Nanobody changes at the surface of a Hyellaceae response regulator

The starting nanobody covers a largely helical surface of a Hyellaceae two-component system response regulator, where exposed hydrophobic side chains lie between charged ones.

Target sequence: MKNLLIVEDSFIDLNNFIPLFLRKGFNVLITRSGAEALRIIENSPPDIILLDVILPDISGFNVCQRLKQKAATKNIPVVICSIRKSEIEQFWGLKIGANAYLTKPVGQENLVNTIDRLVA

Starting nanobody: DVQLVESGGGSVQAGGSLRLSCAASGKTLSTYLVGWFRQAPGKEREGVAAGPGYSGIAYYADSVKGRFTVSLDNAENTVYLQMNSLKPEDTALYYCAAVEVSDPFDFSPDDDEYWGQGTQVTVSS

Predicted starting complex, target first:
């Protein structure tokens, strides 16, 4: 069973994501803040992270960047999924080490296929 | 809103150097994520570099890594792209672009992406 950490502040998106990944057999962990996400990941590294850029405390870019700079966490796949869709942000997200950048609204098949490919 | 004006383009022989400037007015670039993009004739626009902006860190396309460097001058509100060891393949129209990074406590995020009009770089030989 693979552990998926969802870092997401939107209740609407959480309500869409949680049932989807539970049905796919993931153990789903959730946090709504970037600082808590970093703490959780350091204590119990997940197999993959679904990460929004817009968080209440620090940006998801900052979270991803910190994870990819540390040897203990840099190999954990990070999928950014966010309404932030500019060319600059997509270029930046991939260059800081995100393994995929999906823009909302995202199709359920696309989201699941991306996560399955990266966690395999 | 921010307005961006690129300058510093020109013609140079392979192996030469150019320094592009992206001067901003309206808002300080230190609160923006800034990127450089380029478009050669008949090709899609591609990313070249991003940063250092608000984070102090810059990233580069693999094709320019080690040859290009970005920097920010806060006093002049200007981002520079230093291009060394230029190759004919670097010939393109170069654009700077900026997007405001949302403050976590700002509930009216500005997703607008601002673009300059571009400056031509031509590398011959």
């Amino acid at each position: 069973m693979k552990n998926l950490l969802i870092v997401e502040d939107s209740f609407i998106d959480l309500n869409n994501f949680i049932p989807l990944f539970l049905r796919k057999g993931f153990n789903v962990l959730i946090t709504r803040s970037g600082a808590e996400a970093l703490r959780i990941i350091e204590n119990s590294p997940p197999d993959i992270i679904l990460l929004d850029v817009i968080l209440p405390d620090i940006s998801g870019f900052n979270v991803c960047q910190r994870l990819k700079q540390k040897a203990a966490t840099k190999n954990i796949p990070v999928v950014i999924c966010s309404i932030r869709k500019s060319e600059i942000e997509q270029f930046w997200g991939l260059k800081i080490g995100a393994n995929a950048y999906l823009t909302k609204p995202v199709g359920q098949e696309n989201l699941v296929n991306t996560i399955d490919r990266l966690v395999a | 809103d921010v307005q961006l004006v690129e300058s510093g383009g020109g013609s140079v022989q392979a192996g030469g150097s150019l320094r592009l400037s992206c001067a901003a007015s309206g808002k300080t670039l230190s609160t923006y994520l800034v990127g450089w993009f380029r478009q050669a004739p008949g090709k899609e626009r591609e990313g070249v570099a991003a940063g250092p902006g608000y984070s102090g860190i810059a990233y580069y396309a693999d094709s320019v890594k080690g040859r290009f460097t970005v920097s920010l001058d806060n006093a002049e509100n200007t981002v520079y792209l230093q291009m060394n060891s230029l190759k004919p393949e670097d010939t393109a129209l170069y654009y700077c672009a900026a997007v405001e990074v949302s403050d976590p406590f700002d509930f009216s995020p500005d997703d607008d992406e601002y673009w300059g009009q571009g400056t031509q770089v031509t590398v011959s030989s």

Target Ile88, Phe91 and Trp92 form the hydrophobic center. On either side, target Glu87 and Lys95 make salt bridges with binder Arg45 and Asp62, respectively. Numbering runs sequentially along each chain, without an antibody scheme. All structures and effects on binding here are computational predictions, not measurements. Each mutant is built on and compared with the reference, the best binder so far.

1. T31R changes CDR1, while P52L and Y59R change CDR2. Binder Thr31 and Pro52 have no consistent contacts; Tyr59 hydrogen-bonds to target Gln65 and lies against Trp92, Lys95 and Ile96. Predicted affinity rises, and this mutant becomes the reference. Leu52 now meets target Trp92, which binder Ser55 leaves. Arg59 keeps the packing without the hydrogen bond, and Arg31 finds no steady partner. Better hydrophobic cover of the tryptophan may help, though no change is tested alone.

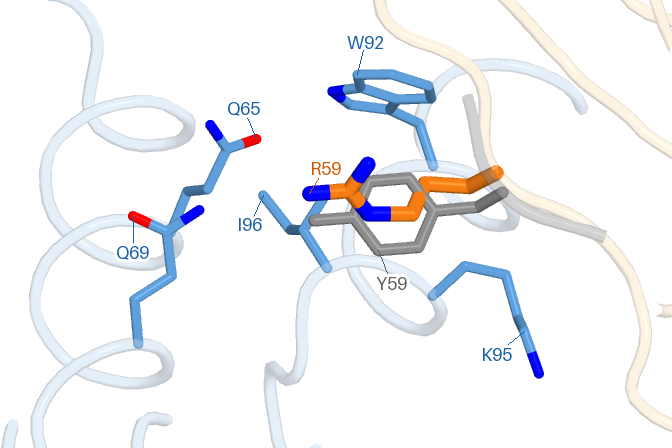
Y59R is shown near target Gln65, Trp92, Lys95 and Ile96, with the old side chain gray, the new one orange and target residues blue. Dashes in these pictures mark polar contacts in a single prediction; some don't hold up in repeat predictions, and the text doesn't count them.

2. G35S, A58V and F107M span all three CDRs. Binder Gly35 grazes target Ile88, Ala58 grazes target Trp92, and Phe107 rests on target Arg84. The combination is predicted to destabilize the complex and is dropped. Ser35 and Met107 keep similar contacts, while Val58 has no steady one. Binder Arg59 loses target Ile96, and binder Glu113 loses its bond to the target Glu87 backbone, suggesting an indirect disturbance of the fit.

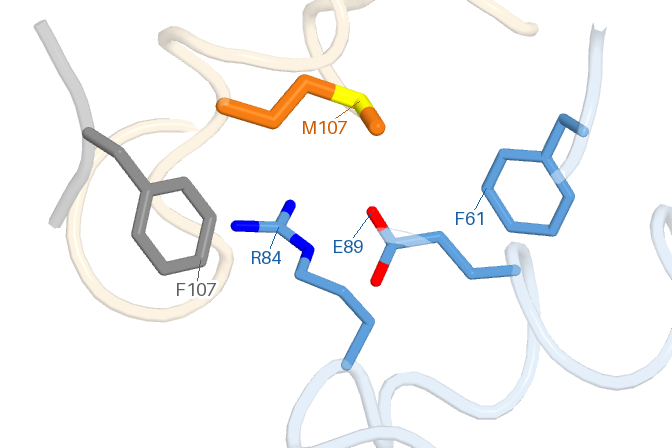
F107M appears near target Phe61, Arg84 and Glu89, with the old binder overlaid on the new pose.

3. D106T and P109D alter CDR3, where Asp106 has no steady partner and Pro109 only brushes target Ile83 and Lys85. Predicted affinity increases, and both changes carry forward. Neither new residue makes a consistent contact, but binder Asp103 gains hydrogen bonds to target Asn62 and to the backbone and side chain of Ser59. The loop probably settles differently, bringing this aspartate within reach.

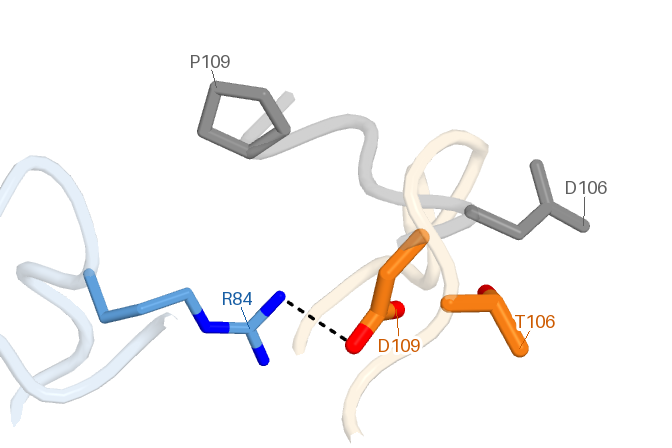
P109D and D106T are shown with target Arg84, the old binder overlaid on the new pose.

4. G51P replaces a CDR2 glycine that skims target Trp92, and V99L enlarges a CDR3 valine seated against target Ile88 and Glu89. Predicted affinity falls sharply, so the reference stands. The mutant has no reliable modelled placement, leaving no contacts to interpret. Proline may distort the backbone, or leucine may crowd the interface.

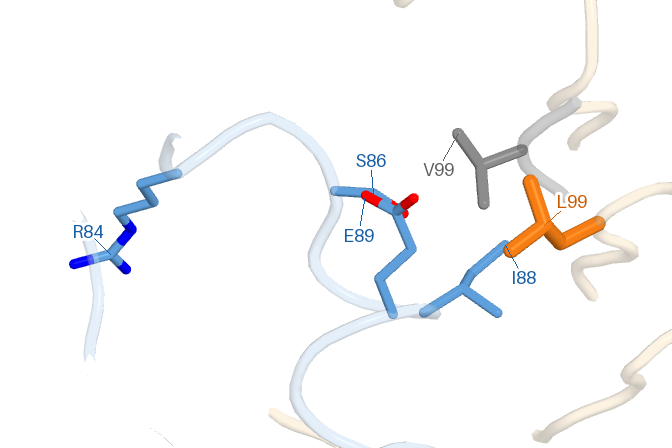
V99L is shown with target Arg84, Ser86, Ile88 and Glu89.

5. R59L and V99K replace the arginine lying along target Trp92 and Lys95 and the valine beside target Ile88 and Glu89. Predicted affinity decreases, and neither is kept. Leu59 adds target Ile96, but Lys99 loses target Ile88. The binder shifts, forming new CDR3 backbone bonds while its Asp103 loses the bonds to target Ser59. A long, charged lysine may be a poor neighbor for isoleucine.

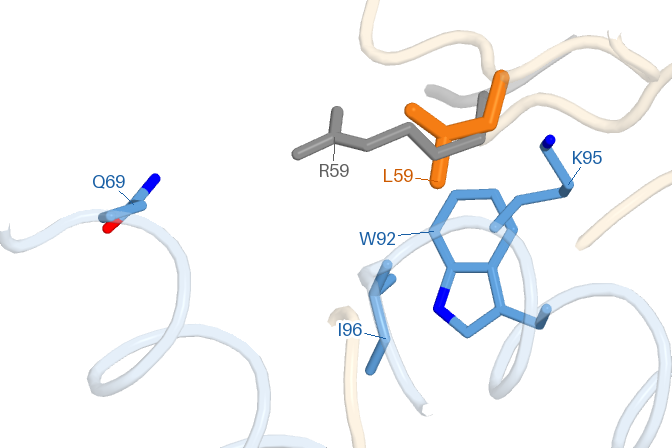
R59L is shown with target Gln69, Trp92, Lys95 and Ile96.

6. L33V in CDR1 and V99S shrink two residues that touch target Ile88 and Glu89; binder Leu33 also reaches target Trp92. The pair is predicted to destabilize the complex greatly and is discarded. Both positions lose target Glu89, and binder Asp103 loses its hydrogen bonds. The smaller side chains probably leave the center underfilled.

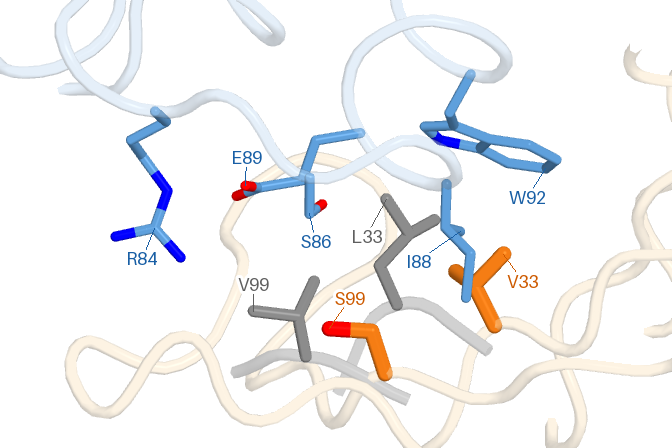
L33V and V99S are shown with target Ile88, Glu89 and Trp92.

7. G51L and L52V in CDR2 accompany F105Y in CDR3. Binder Gly51 skims target Trp92, which binder Leu52 presses against, and Phe105 sits among target Val53, Ile54, Ser59 and Arg84. This mutant is predicted to stabilize the complex and becomes the reference. Leu51 and Val52 preserve the old contacts. Tyr105 adds target Phe61 and a hydrogen bond to Glu89, while binder Val99, Val101 and Asp103 gain packing, though Asp103 loses its bond to the target Ser59 side chain. The tyrosine hydroxyl plausibly anchors the ring, but its contribution is not isolated.

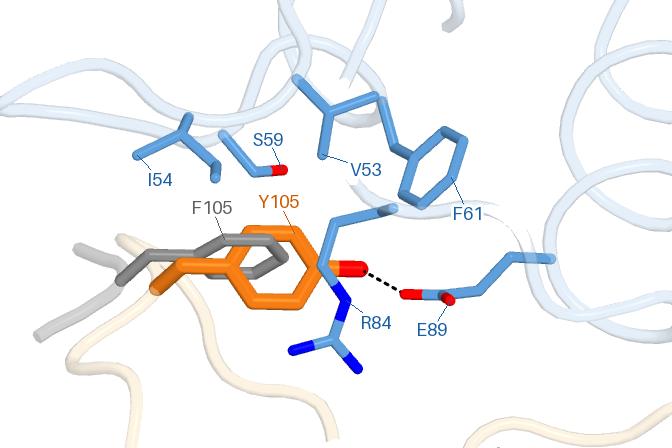
F105Y is shown among target Val53, Ile54, Ser59, Phe61, Arg84 and Glu89.

8. Y54F, R59Y and S102G come together. Binder Tyr54 has no steady contact, Arg59 covers target Trp92, Lys95 and Ile96, and binder Ser102 grazes target Ser59. Predicted affinity falls steeply, leaving the reference in place. Tyr59 regains its bond to target Gln65, and Phe54 and Gly102 lack steady partners. Binder Asp103 loses its bonds to target Ser59 and Asn62, perhaps because an adjacent glycine loosens CDR3.

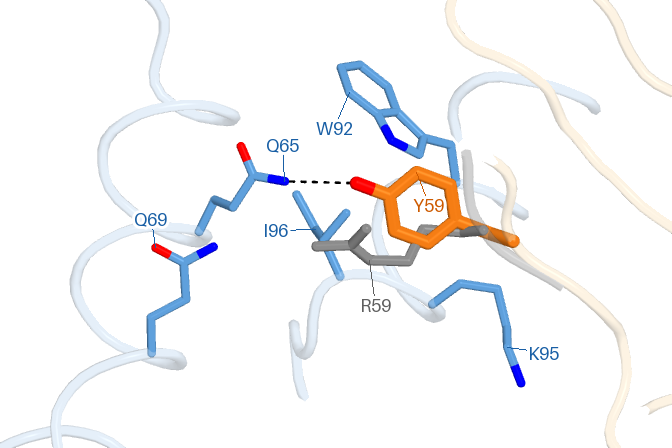
R59Y is shown with target Gln65, Trp92, Lys95 and Ile96.

9. E100T, Y105W and D111M all lie in CDR3. The binder Glu100 backbone bonds to target Arg84, which binder Asp111 brushes, and Tyr105 fills the pocket by target Val53, Phe61 and Glu89. The mutant is set aside because predicted affinity decreases. Thr100 keeps the backbone bond, and Met111 meets target Ile83 and Arg84. Trp105 touches only target Phe61 and Trp92, without the Glu89 bond, suggesting that the larger ring does not fit the pocket.

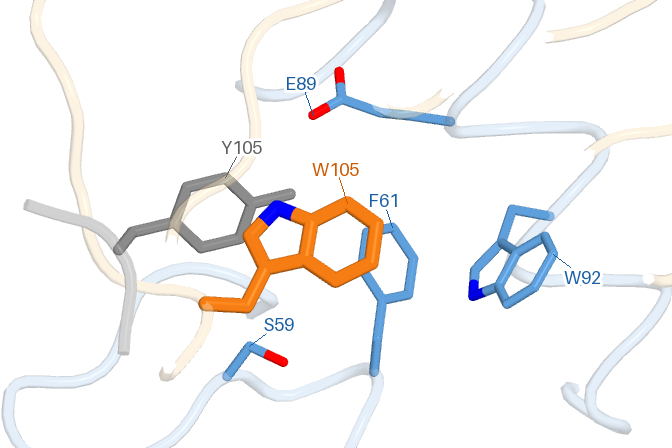
Y105W appears with target Ser59, Phe61, Glu89 and Trp92, the old binder overlaid on the new pose.

10. A50Y enlarges a CDR2 alanine tucked against target Ile88, Phe91 and Trp92, while Y105D replaces the pocket tyrosine. Predicted affinity falls far below that of the reference, which is retained. No dependable binding orientation emerges. Tyr50 may be too bulky, and Asp105 would trade ring packing for a negative charge near target Glu89.

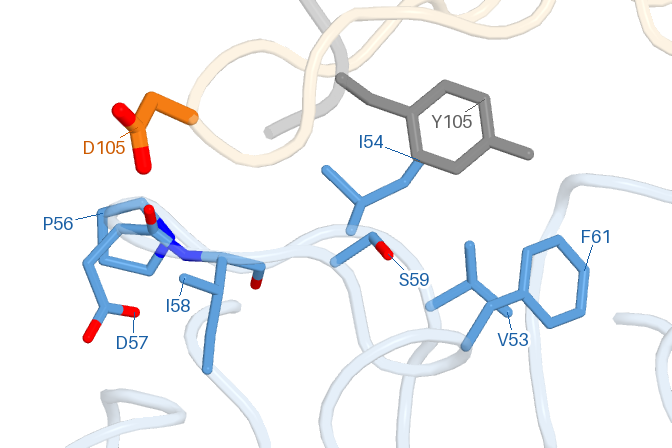
Y105D appears near target Val53, Ile54, Ser59 and Phe61, with the mutant overlaid on the earlier pose.

11. G35Q, R59Q and Y105H replace the glycine grazing target Ile88, the arginine over target Trp92, Lys95 and Ile96, and the pocket tyrosine. Together they are predicted to destabilize the complex severely, and none is kept. The placement is too uncertain for contacts to explain this. Gln35 could crowd the center, and the smaller, more polar histidine could fill the pocket poorly.

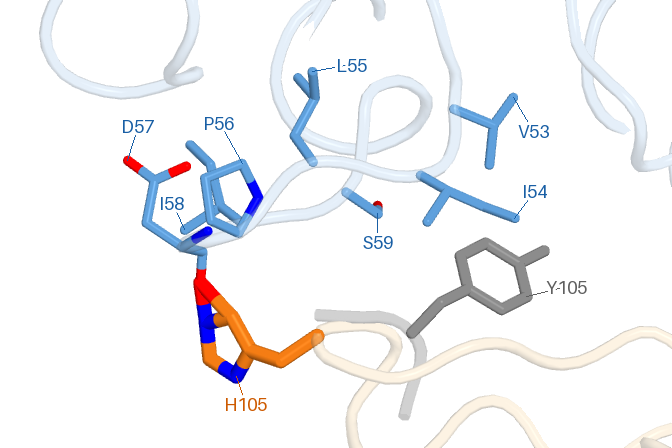
Y105H is shown beside the target loop from Val53 to Ser59.

12. L51V and I57V trim CDR2 residues that respectively skim and rest on target Trp92, and Y105R replaces the ring bonded to target Glu89. Predicted affinity decreases greatly, so the reference holds. Both valines keep the old contacts, but Arg105 merely grazes target Pro56, and binder Asp103 loses its hydrogen bonds. The vacated pocket is the likeliest cause.

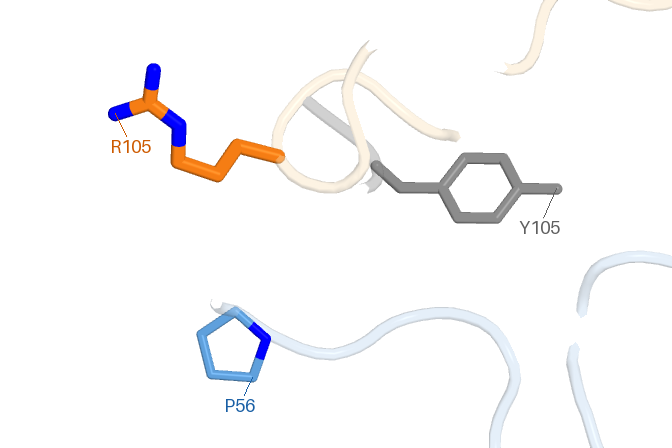
Y105R appears with target Pro56, the old binder overlaid on the new pose.

13. A50F, V52G and D103P affect the alanine against target Ile88, Phe91 and Trp92, the valine on target Trp92, and the aspartate bonded to target Ser59 and Asn62. A large fall in predicted affinity rules this mutant out. Phe50 keeps its neighbors, but binder Gly52 and Ile57 no longer pack against the tryptophan. Pro103 meets target Pro56 and Ile58 without hydrogen bonding. Lost cover and lost polar bonds may both contribute.

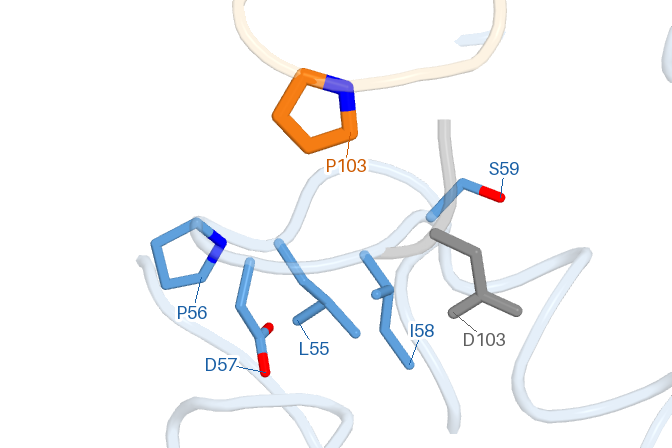
D103P appears beside target Leu55 to Ser59, with the old binder overlaid on the new pose.

14. L33R replaces the leucine touching target Ile88, Glu89 and Trp92, and E100D shortens the residue whose backbone binds target Arg84. These changes are predicted to destabilize the complex strongly and are dropped. Asp100 keeps the bond, Arg33 exchanges target Glu89 for Phe61, and binder Asp103 loses its hydrogen bonds. A bulky charge probably suits the hydrophobic center poorly.

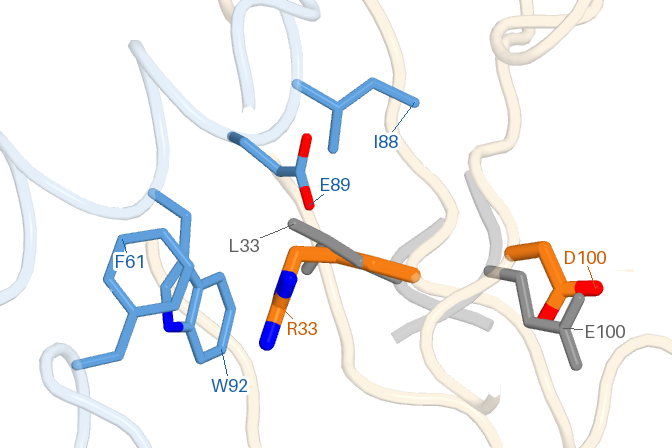
L33R and E100D are shown with target Phe61, Ile88, Glu89 and Trp92.

15. P104L and F107Y change CDR3, where Pro104 lies along target Pro56, Asp57 and Ile58, and binder Phe107 brushes target Arg84. Predicted affinity falls, and the reference stays. Tyr107 gains target Ile54 and Ile83, but Leu104 retains only target Asp57, and binder Asp103 loses its bond to the target Ser59 backbone. Proline's rigidity may help shape this turn.

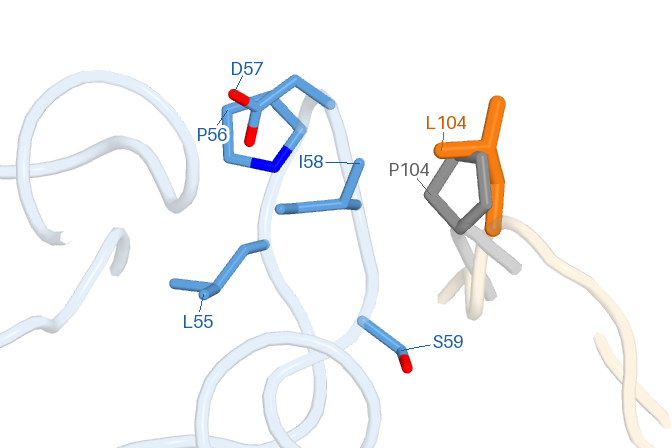
P104L is shown beside target Leu55 to Ser59.

The best design is mutant 7, with predicted affinity far above that of the start. It carries T31R, G51L, P52V, Y59R, F105Y, D106T and P109D.

Final nanobody: DVQLVESGGGSVQAGGSLRLSCAASGKTLSRYLVGWFRQAPGKEREGVAALVGYSGIARYADSVKGRFTVSLDNAENTVYLQMNSLKPEDTALYYCAAVEVSDPYTFSDDDDEYWGQGTQVTVSS

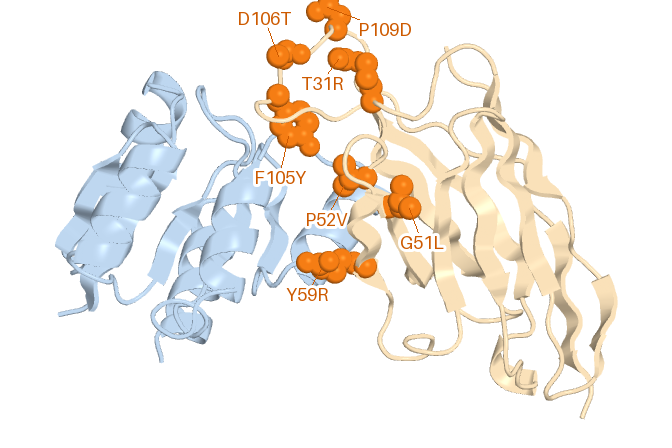
The final complex is shown with the target pale blue, the binder pale orange and side chains that differ from the start as orange spheres.

The predictions favor compact hydrophobic cover around target Ile88 and Trp92, supplied by binder Leu33, Ala50, Val52, Ile57 and Val99, with Arg59 alongside. The flanking salt bridges from binder Arg45 and Asp62 persist, though neither position is varied. In CDR3, they favor Tyr105 in the pocket by target Phe61 and Glu89, Pro104 against the target loop, and Asp103 bonded to target Asn62 and the Ser59 backbone. Those aspartate bonds often disappear after changes elsewhere, so they deserve checking in every mutant. Because changes come in groups, each preference is an inference. The predictions argue against charge or shrinkage at binder positions 33 and 99, large rings at 50, and tryptophan, histidine or charged residues at 105.